Fitting a helical minibinder to a polyketide cyclase/dehydrase

How does a protein grip a surface that offers few side chains for hydrogen bonding? This site on a polyketide cyclase/dehydrase from Actinomycetes consists largely of a nonpolar helix and its neighboring loops. Burying such a surface away from water can drive binding, provided the two shapes match.

The target sequence is: MTTLTLHATGPVAPAEAWDRYLHPARWSSWAPQILGVDTAADRITQGVTGRVRGPLGVTVPFVVDEVDDGSRRWRWTVQVGPARMTLLHWVTSGPDGGTTTGLRVRGPLPLAAGYAPAALVALHGLVRS

The starting minibinder, with 78 residues, is: SPAAEKAAAAEILLILIIILLTLVRILARVFREDYEKNEENGGDEELKERIERDRRAVVSVIKASARILLRELRELLQ

Predicted complex (target, then binder):
């Protein structure tokens, strides 16, 4: 079990960055590894489930564990084969009205290490204009 | 059995390495598109520097990830 923390800073305002997290239909617009999301929910809330569609026909089931609008943090758990990763995201203010977003990945070392580059690219996508 | 568990773990590691290599191609396209968008908007030097810094950070993480996955695979197959 390994924990990795990643950050990205960019000009997108915090409320907009948070909105990009809240709506699964928007995830493919900033995370290039996500081709789409199959879920009945328009907005994430605790208990929302679904499947993230990735490249090569890969689908990844997930459950949203917690969403806290006040602190702009949310956590979800994804199932990758027999293993699980827990992903905690947050949004904080950055320079000049922008955002620093963070992600803490918890999971088996090979899975966390393998995902980290895609996650970092996505975080940069979230906060760029 | 222990042998079957090692074979399954090795397959998972190989798949993760292949996914990592595929991400290199996706990354190249993402940053190329960012450069092209910046040129369409007048070629802002601050934005160009930020795109390059972001690219280097991701490359660094890719290198670290590859080193870890190859080490895990090597230990499993010894």
């Amino acid at each position: 079990m390994t924990t990795l923390t990643l950050h990205a800073t960019g000009p997108v305002a915090p409320a907009e960055a948070w909105d990009r997290y809240l709506h699964p239909a928007r995830w493919s617009s900033w995370a290039p590894q996500i081709l789409g999301v199959d879920t009945a929910a328009d907005r994430i809330t605790q208990g929302v489930t679904g499947r993230v569609r990735g490249p090569l026909g890969v689908t990844v089931p997930f459950v949203v564990d917690e969403v806290d609008d006040g602190s702009r943090r949310w956590r979800w758990t994804v199932q990758v084969g027999p293993a699980r990763m827990t992903l905690l995201h947050w949004v904080t203010s950055g320079p000049d009205g922008g955002t620093t977003t963070g992600l803490r990945v918890r999971g088996p070392l090979p899975l966390a290490a393998g995902y980290a580059p895609a996650a970092l690219v996505a975080l940069h996508g979230l906060v760029r204009s | 059995s222990p042998a079957a568990e090692k074979a399954a773990a090795a397959e998972i590691l190989l798949i993760l390495i292949i996914i990592l290599l595929t991400l290199v191609r996706i990354l190249a396209r993402v940053f190329r598109e960012d450069y092209e968008k910046n040129e369409e908007n007048g070629g802002d030097e601050e934005l160009k520097e930020r795109i390059e810094r972001d690219r280097r950070a991701v490359v660094s993480v890719i290198k670290a990830s590859a080193r870890i996955l190859l080490r895990e695979l090597r230990e499993l197959l010894q």

All structures and outcomes here are computed, so each verdict reflects a predicted interface and no measurement of affinity.

Two binder helices meet the site. On the first, Leu13 and Leu16 touch target Pro110, Leu20 and Leu23 cover target Pro117, and Asp34 forms a salt bridge with target Arg128. The second runs alongside, from Asp54 at target His124 to Glu72 at target Pro110. Below, residues belong to the binder unless marked as the target's, and each design is made from, and compared with, the best design so far.

What does p.Leu20Glu/p.Leu69Ala/p.Arg71Phe do to the starting design?

Prediction: It is expected to weaken binding, and no reliable bound arrangement emerges. Leu20 originally rests on target Pro117, Leu69 touches target Pro110, and Arg71 grazes target Leu109. Putting a charge beside one proline and uncovering the other could both be costly, but the effects cannot be separated.

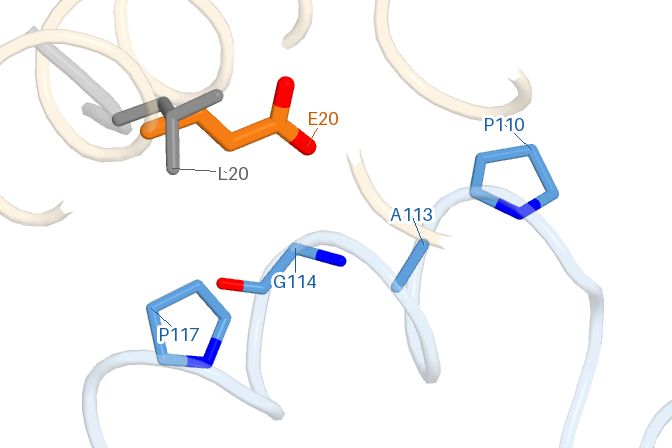
The change p.Leu20Glu is shown near target Gly114 and Pro117, with the old side chain gray, the new one orange and target residues blue. Dashes in these pictures mark polar contacts in a single prediction; a bond that most other predictions lack is treated as absent in the text.

How does p.Leu16Tyr/p.Val61Ala/p.Arg71Leu fare?

Prediction: The calculation disfavors it and cannot place the binder with confidence. Tyrosine may be too bulky where Leu16 meets target Pro110, while alanine offers less surface than Val61 to target Ala116, Pro117 and Leu120.

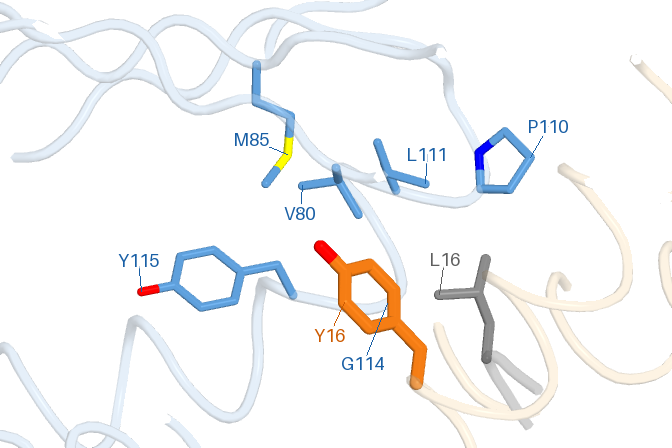
Target Pro110, Leu111, Gly114 and Tyr115 surround p.Leu16Tyr.

What happens with the single change p.Glu72Trp?

Prediction: Binding is predicted to weaken. Glu72 lies against target Pro110, whereas the tryptophan design has no dependable placement. Glutamate may suit this edge of the site because its carbon stem can touch the proline while its charge stays in water.

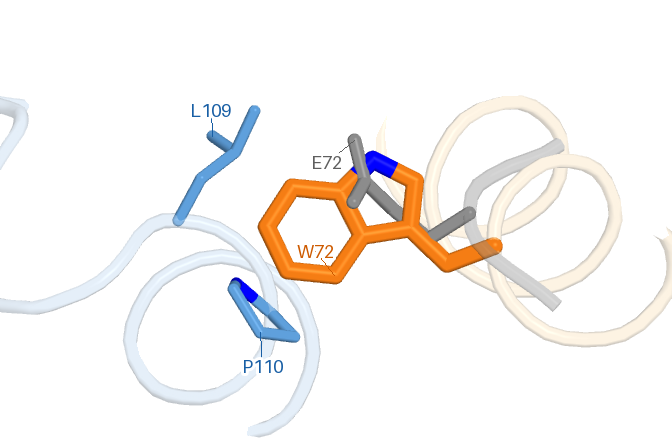
The change p.Glu72Trp appears beside target Leu109 and Pro110.

Suppose three side chains grow at once: how does p.Asp34Glu/p.Val61Ile/p.Ser65Gln compare?

Prediction: This design is disfavored, and its position on the target is uncertain. Ser65 normally sits close enough to hydrogen-bond to the backbone of target Ala113, so glutamine may lack room. Lengthening Asp34 could also disturb its pairing with target Arg128.

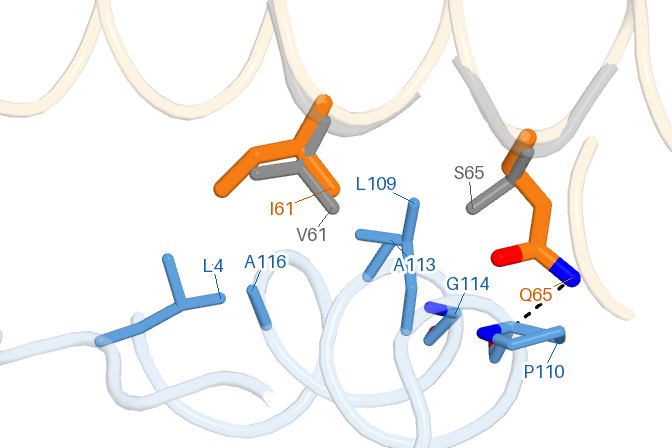
With the old binder laid onto the new pose, p.Val61Ile/p.Ser65Gln is shown near target Ala113 and Ala116.

What does p.Val61Ile do alone?

Prediction: Computed binding is essentially unchanged, and valine stays. Isoleucine keeps the contact with target Leu120 but trades target Ala116 and Pro117 for target Leu6, while the first helix gains some contacts. The previous loss therefore probably involves the other changes.

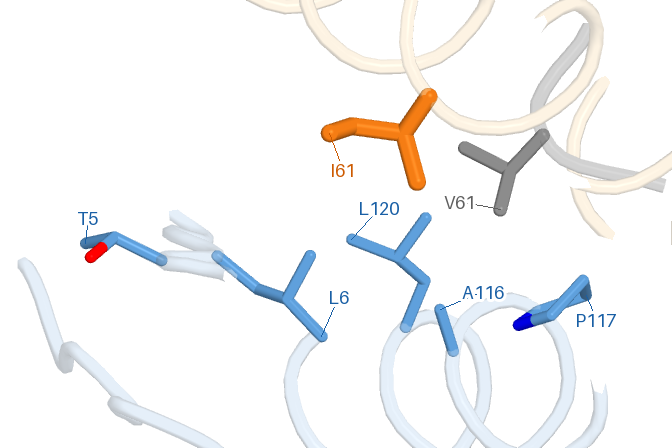
Target Leu6, Ala116, Pro117 and Leu120 frame p.Val61Ile.

Where does p.Asp34Glu/p.Asp54Leu/p.Val58Tyr lead?

Prediction: It leads to weaker predicted binding, without a trustworthy model of the complex. Asp54 ordinarily meets target His124, and Val58 meets target Leu120. Removing a charge at this more polar end, crowding it with a ring or altering the Asp34 salt bridge could each contribute.

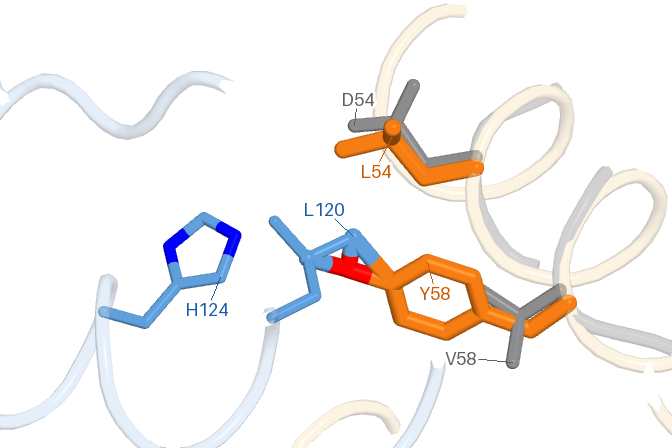
The changes p.Asp54Leu/p.Val58Tyr are drawn with target Leu120 and His124, the old binder superimposed on the new pose.

How does the second helix respond to p.Val61Leu/p.Ser65Ile/p.Arg71Ser?

Prediction: The combination is disfavored by the calculation, which finds no convincing fit. Isoleucine cannot replace the hydroxyl of Ser65 beside the backbone of target Ala113, and its branched shape needs more room. That is a plausible cause, although the other changes may share the blame.

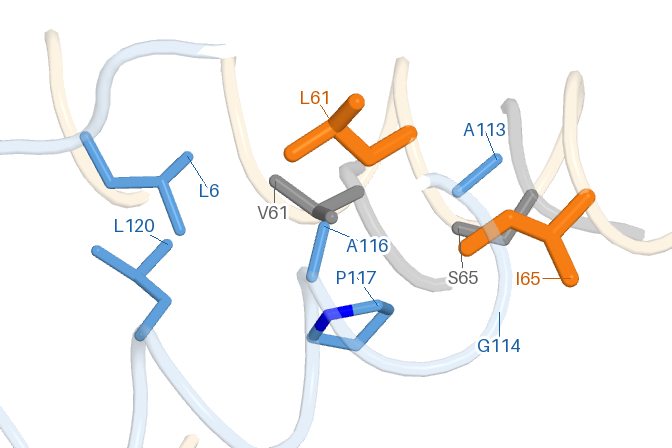
The changes p.Val61Leu/p.Ser65Ile appear with target Ala113, Pro117 and Leu120.

What follows from p.Leu20Phe?

Prediction: It is predicted to strengthen binding greatly, giving a new best design so far. Like leucine, Phe20 lies against target Pro117, but a flat aromatic face may match the proline ring better. Elsewhere, Ile26, Leu27 and Val30 gain contacts with target Val121, Leu120 and Arg128, respectively, while Val61 and Ser65 lose touch with target Pro117.

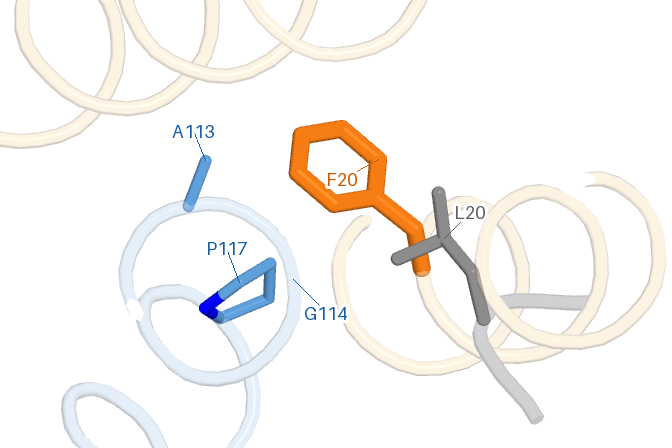
Target Ala113, Gly114 and Pro117 are drawn around p.Leu20Phe.

With Phe20 in place, what is the effect of p.Leu27Pro?

Prediction: Modelled binding stays about level, and the change is not kept. Proline retains leucine's contact with target Val121 but loses target Leu120. The binder shifts, bringing Thr22 and Leu23 against the target's Leu56 and Pro55, which may offset lost contacts and proline's usual cost in a helix.

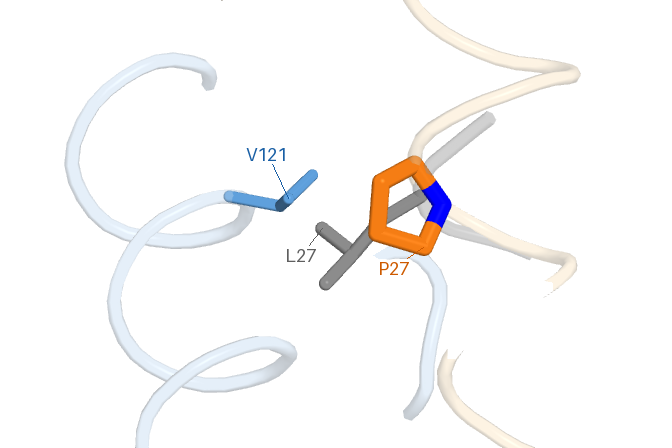
The change p.Leu27Pro is shown by target Val121, with the old binder overlaid on the new pose.

And what about p.Leu23Gly?

Prediction: The calculation strongly favors it, and Gly23 is carried forward. Leu23 touches target Pro117, Ala118 and Val121, which glycine hardly reaches, but Leu16 now settles against target Pro110, Leu111 and Gly114. The leucine at position 23 may have acted as a spacer: a side chain can make contacts of its own while holding its neighbors away.

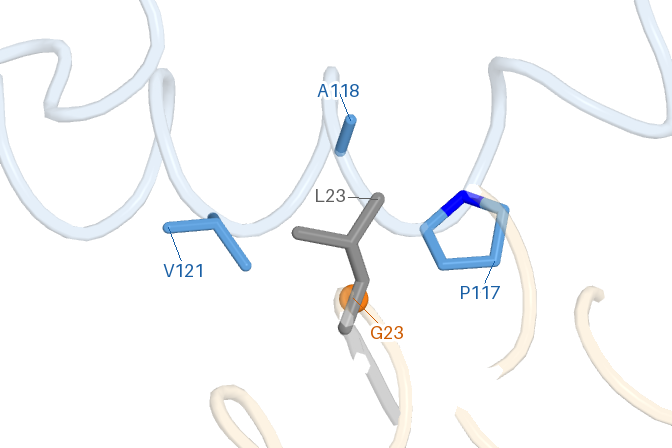
Target Pro117, Ala118 and Val121 accompany p.Leu23Gly.

How does p.Phe20Ser/p.Leu27His/p.Glu72Lys compare with that design?

Prediction: Binding is expected to be much weaker, and the binder cannot be reliably positioned. The changes remove the ring covering target Gly114 and Pro117, make position 27 polar beside target Leu120 and Val121, and reverse a charge near target Pro110. Lost nonpolar coverage is a likely explanation, though no single change is isolated.

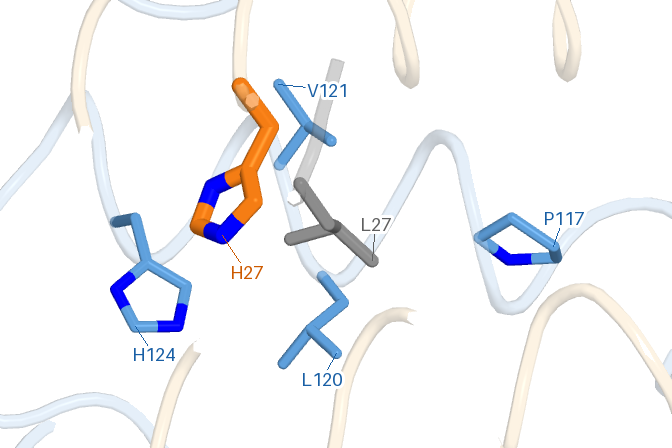
The change p.Leu27His is drawn with target Pro117, Leu120, Val121 and His124.

What comes of p.Ile19Met?

Prediction: The calculation shows no clear preference, so the best design so far stands. Ile19 only brushes target Gly114 and Ala118, whereas the longer, flexible methionine rests against target Tyr115 and Ala118. The contacts do not explain why this added reach brings no gain.

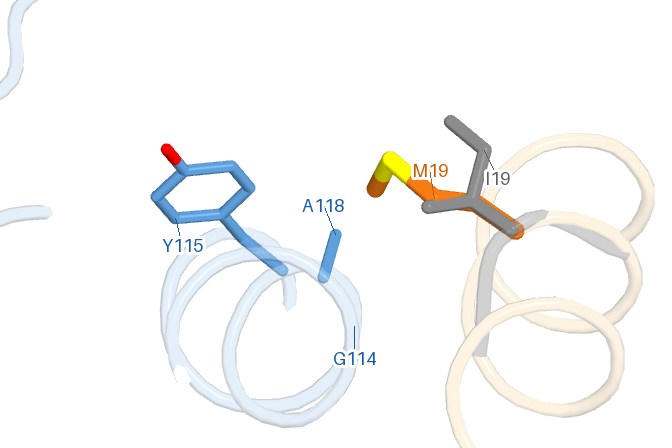
Target Gly114, Tyr115 and Ala118 are shown with p.Ile19Met.

How does the interface take p.Ser65Trp?

Prediction: The change is strongly disfavored. Serine touches target Ala113, while tryptophan also spreads over target Leu4, Leu6, Ala116, Pro117 and Leu120. However, Val61 loses target Leu6 and Leu120, and Leu16 loses target Gly114. The large ring seems to displace other binder residues, consistent with the losses in designs carrying glutamine or isoleucine here.

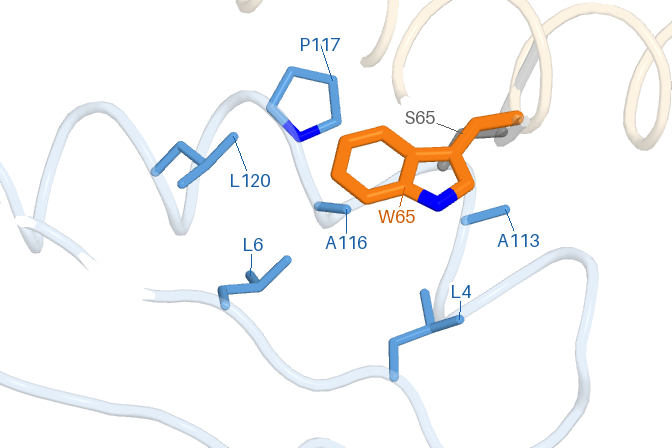
The change p.Ser65Trp appears among target Leu4, Leu6, Ala113, Pro117 and Leu120.

What is the result of p.Leu16Gly/p.Ile19Met/p.Leu27Ala?

Prediction: Together they are predicted to strengthen binding, and all three are kept. Gly16 and Ala27 largely give up the leucines' contacts with the target helix, while Met19 meets target Gly114 and Tyr115. The binder shifts, bringing Glu11 and Ile12 to target Pro82 and Ile12 to target Pro110. Since methionine alone is neutral, the smaller side chains probably help this repositioning, perhaps in concert with it.

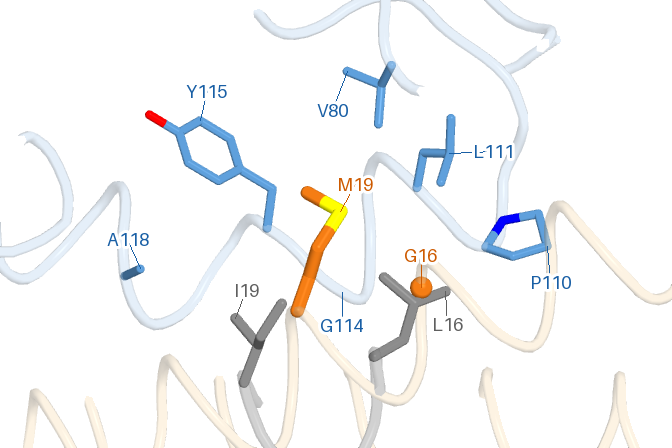
The changes p.Leu16Gly/p.Ile19Met are shown with target Pro110, Leu111, Gly114 and Tyr115.

On this background, what does p.Leu13Ala/p.Phe31Trp/p.Ile62Leu do?

Prediction: Expected binding is much the same, and the changes are left behind. Ala13 nearly loses target Pro110, Trp31 finds no lasting partner, and Leu62 preserves the contact with target Pro117. New contacts from Ile12 to target Ala83 and Glu72 to target Pro110 may compensate.

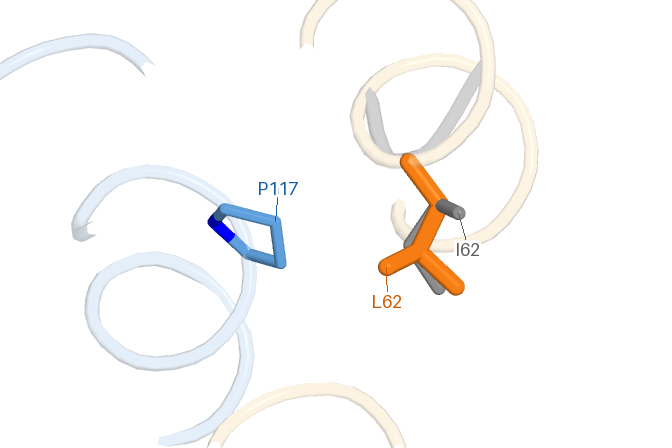
Target Pro117 is drawn beside p.Ile62Leu.

How does p.Val58Ile affect the fit?

Prediction: It is neither favored nor disfavored, so Val58 remains. Both side chains touch target Leu120 and Val121, and isoleucine also reaches target His124. There appears to be room for an extra carbon but little reward for it.

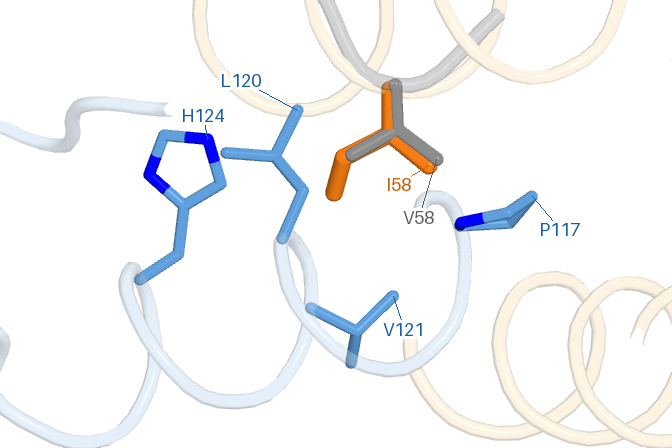
The change p.Val58Ile sits near target Leu120, Val121 and His124.

What happens when p.Asp54Glu lengthens an acidic side chain?

Prediction: Computed binding holds steady, and Asp54 is retained. Either acid lies against target His124 and forms a salt bridge with target Arg128, suggesting that the flexible arginine accommodates both lengths.

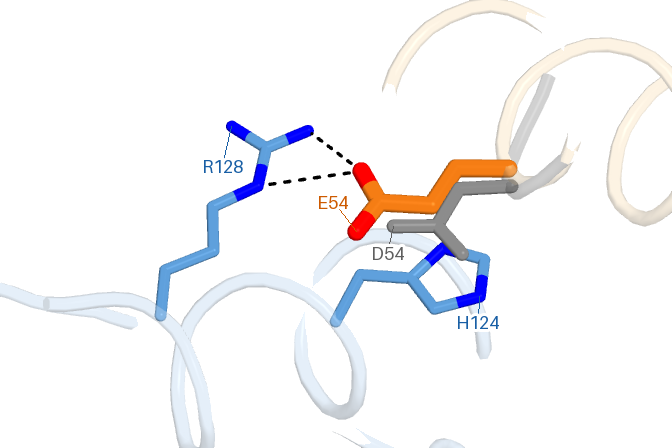
Target His124 and Arg128 appear with p.Asp54Glu.

What does the calculation make of p.Glu11Ala?

Prediction: It treats the two designs as about equal, and Glu11 stays. Alanine gives up the contact with target Pro82 without replacing it, so that peripheral contact probably contributes little.

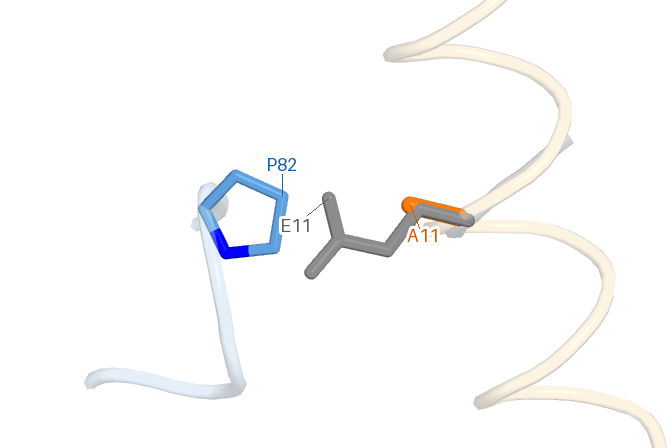
The change p.Glu11Ala is shown near target Pro82.

The best design overall carries p.Leu16Gly/p.Ile19Met/p.Leu20Phe/p.Leu23Gly/p.Leu27Ala. It is strongly favored over the start, and its interface is predicted with confidence.

Its sequence is: SPAAEKAAAAEILLIGIIMFLTGVRIAARVFREDYEKNEENGGDEELKERIERDRRAVVSVIKASARILLRELRELLQ

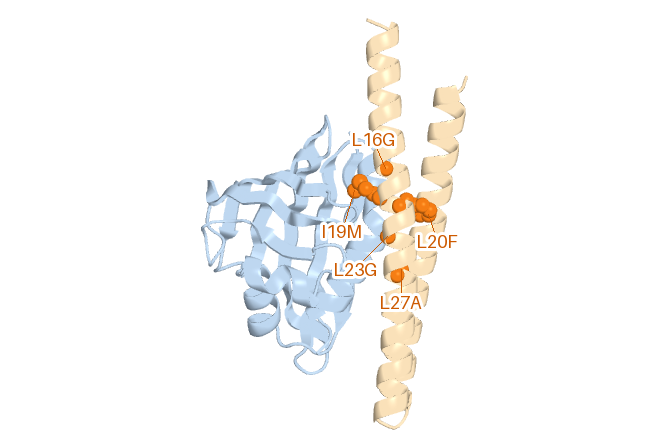
The whole final complex is shown with the target pale blue, the binder pale orange and side chains that differ from the start as orange spheres.

What, then, does this target want from a binder? On the first helix, the predictions favor an aromatic ring at position 20, over target Gly114 and Pro117, and glycine in place of leucine at position 23. Each is supported by a single change. Small residues at positions 16 and 27 are favored as a group with Met19, in an arrangement where Ile12, Leu13 and Ile15 cover the patch around target Pro110 and Leu111.

On the second helix, the favored design keeps a small Ser65, hydrogen-bonded to the backbone of target Ala113. Medium-sized nonpolar side chains at positions 58, 61, 62, 68 and 69 follow the target helix, and modest exchanges at the first three can be tolerated. At the polar end, Asp34 and Asp54 pair with target Arg128, and glutamate serves about as well at position 54.

The predictions argue against tryptophan at position 65 or 72. Less directly, because these changes occur only in combinations, they discourage other enlargements of Ser65 and polar residues at position 20. Overall, they favor a close fit along the target helix, and a larger side chain with more contacts does not necessarily provide one.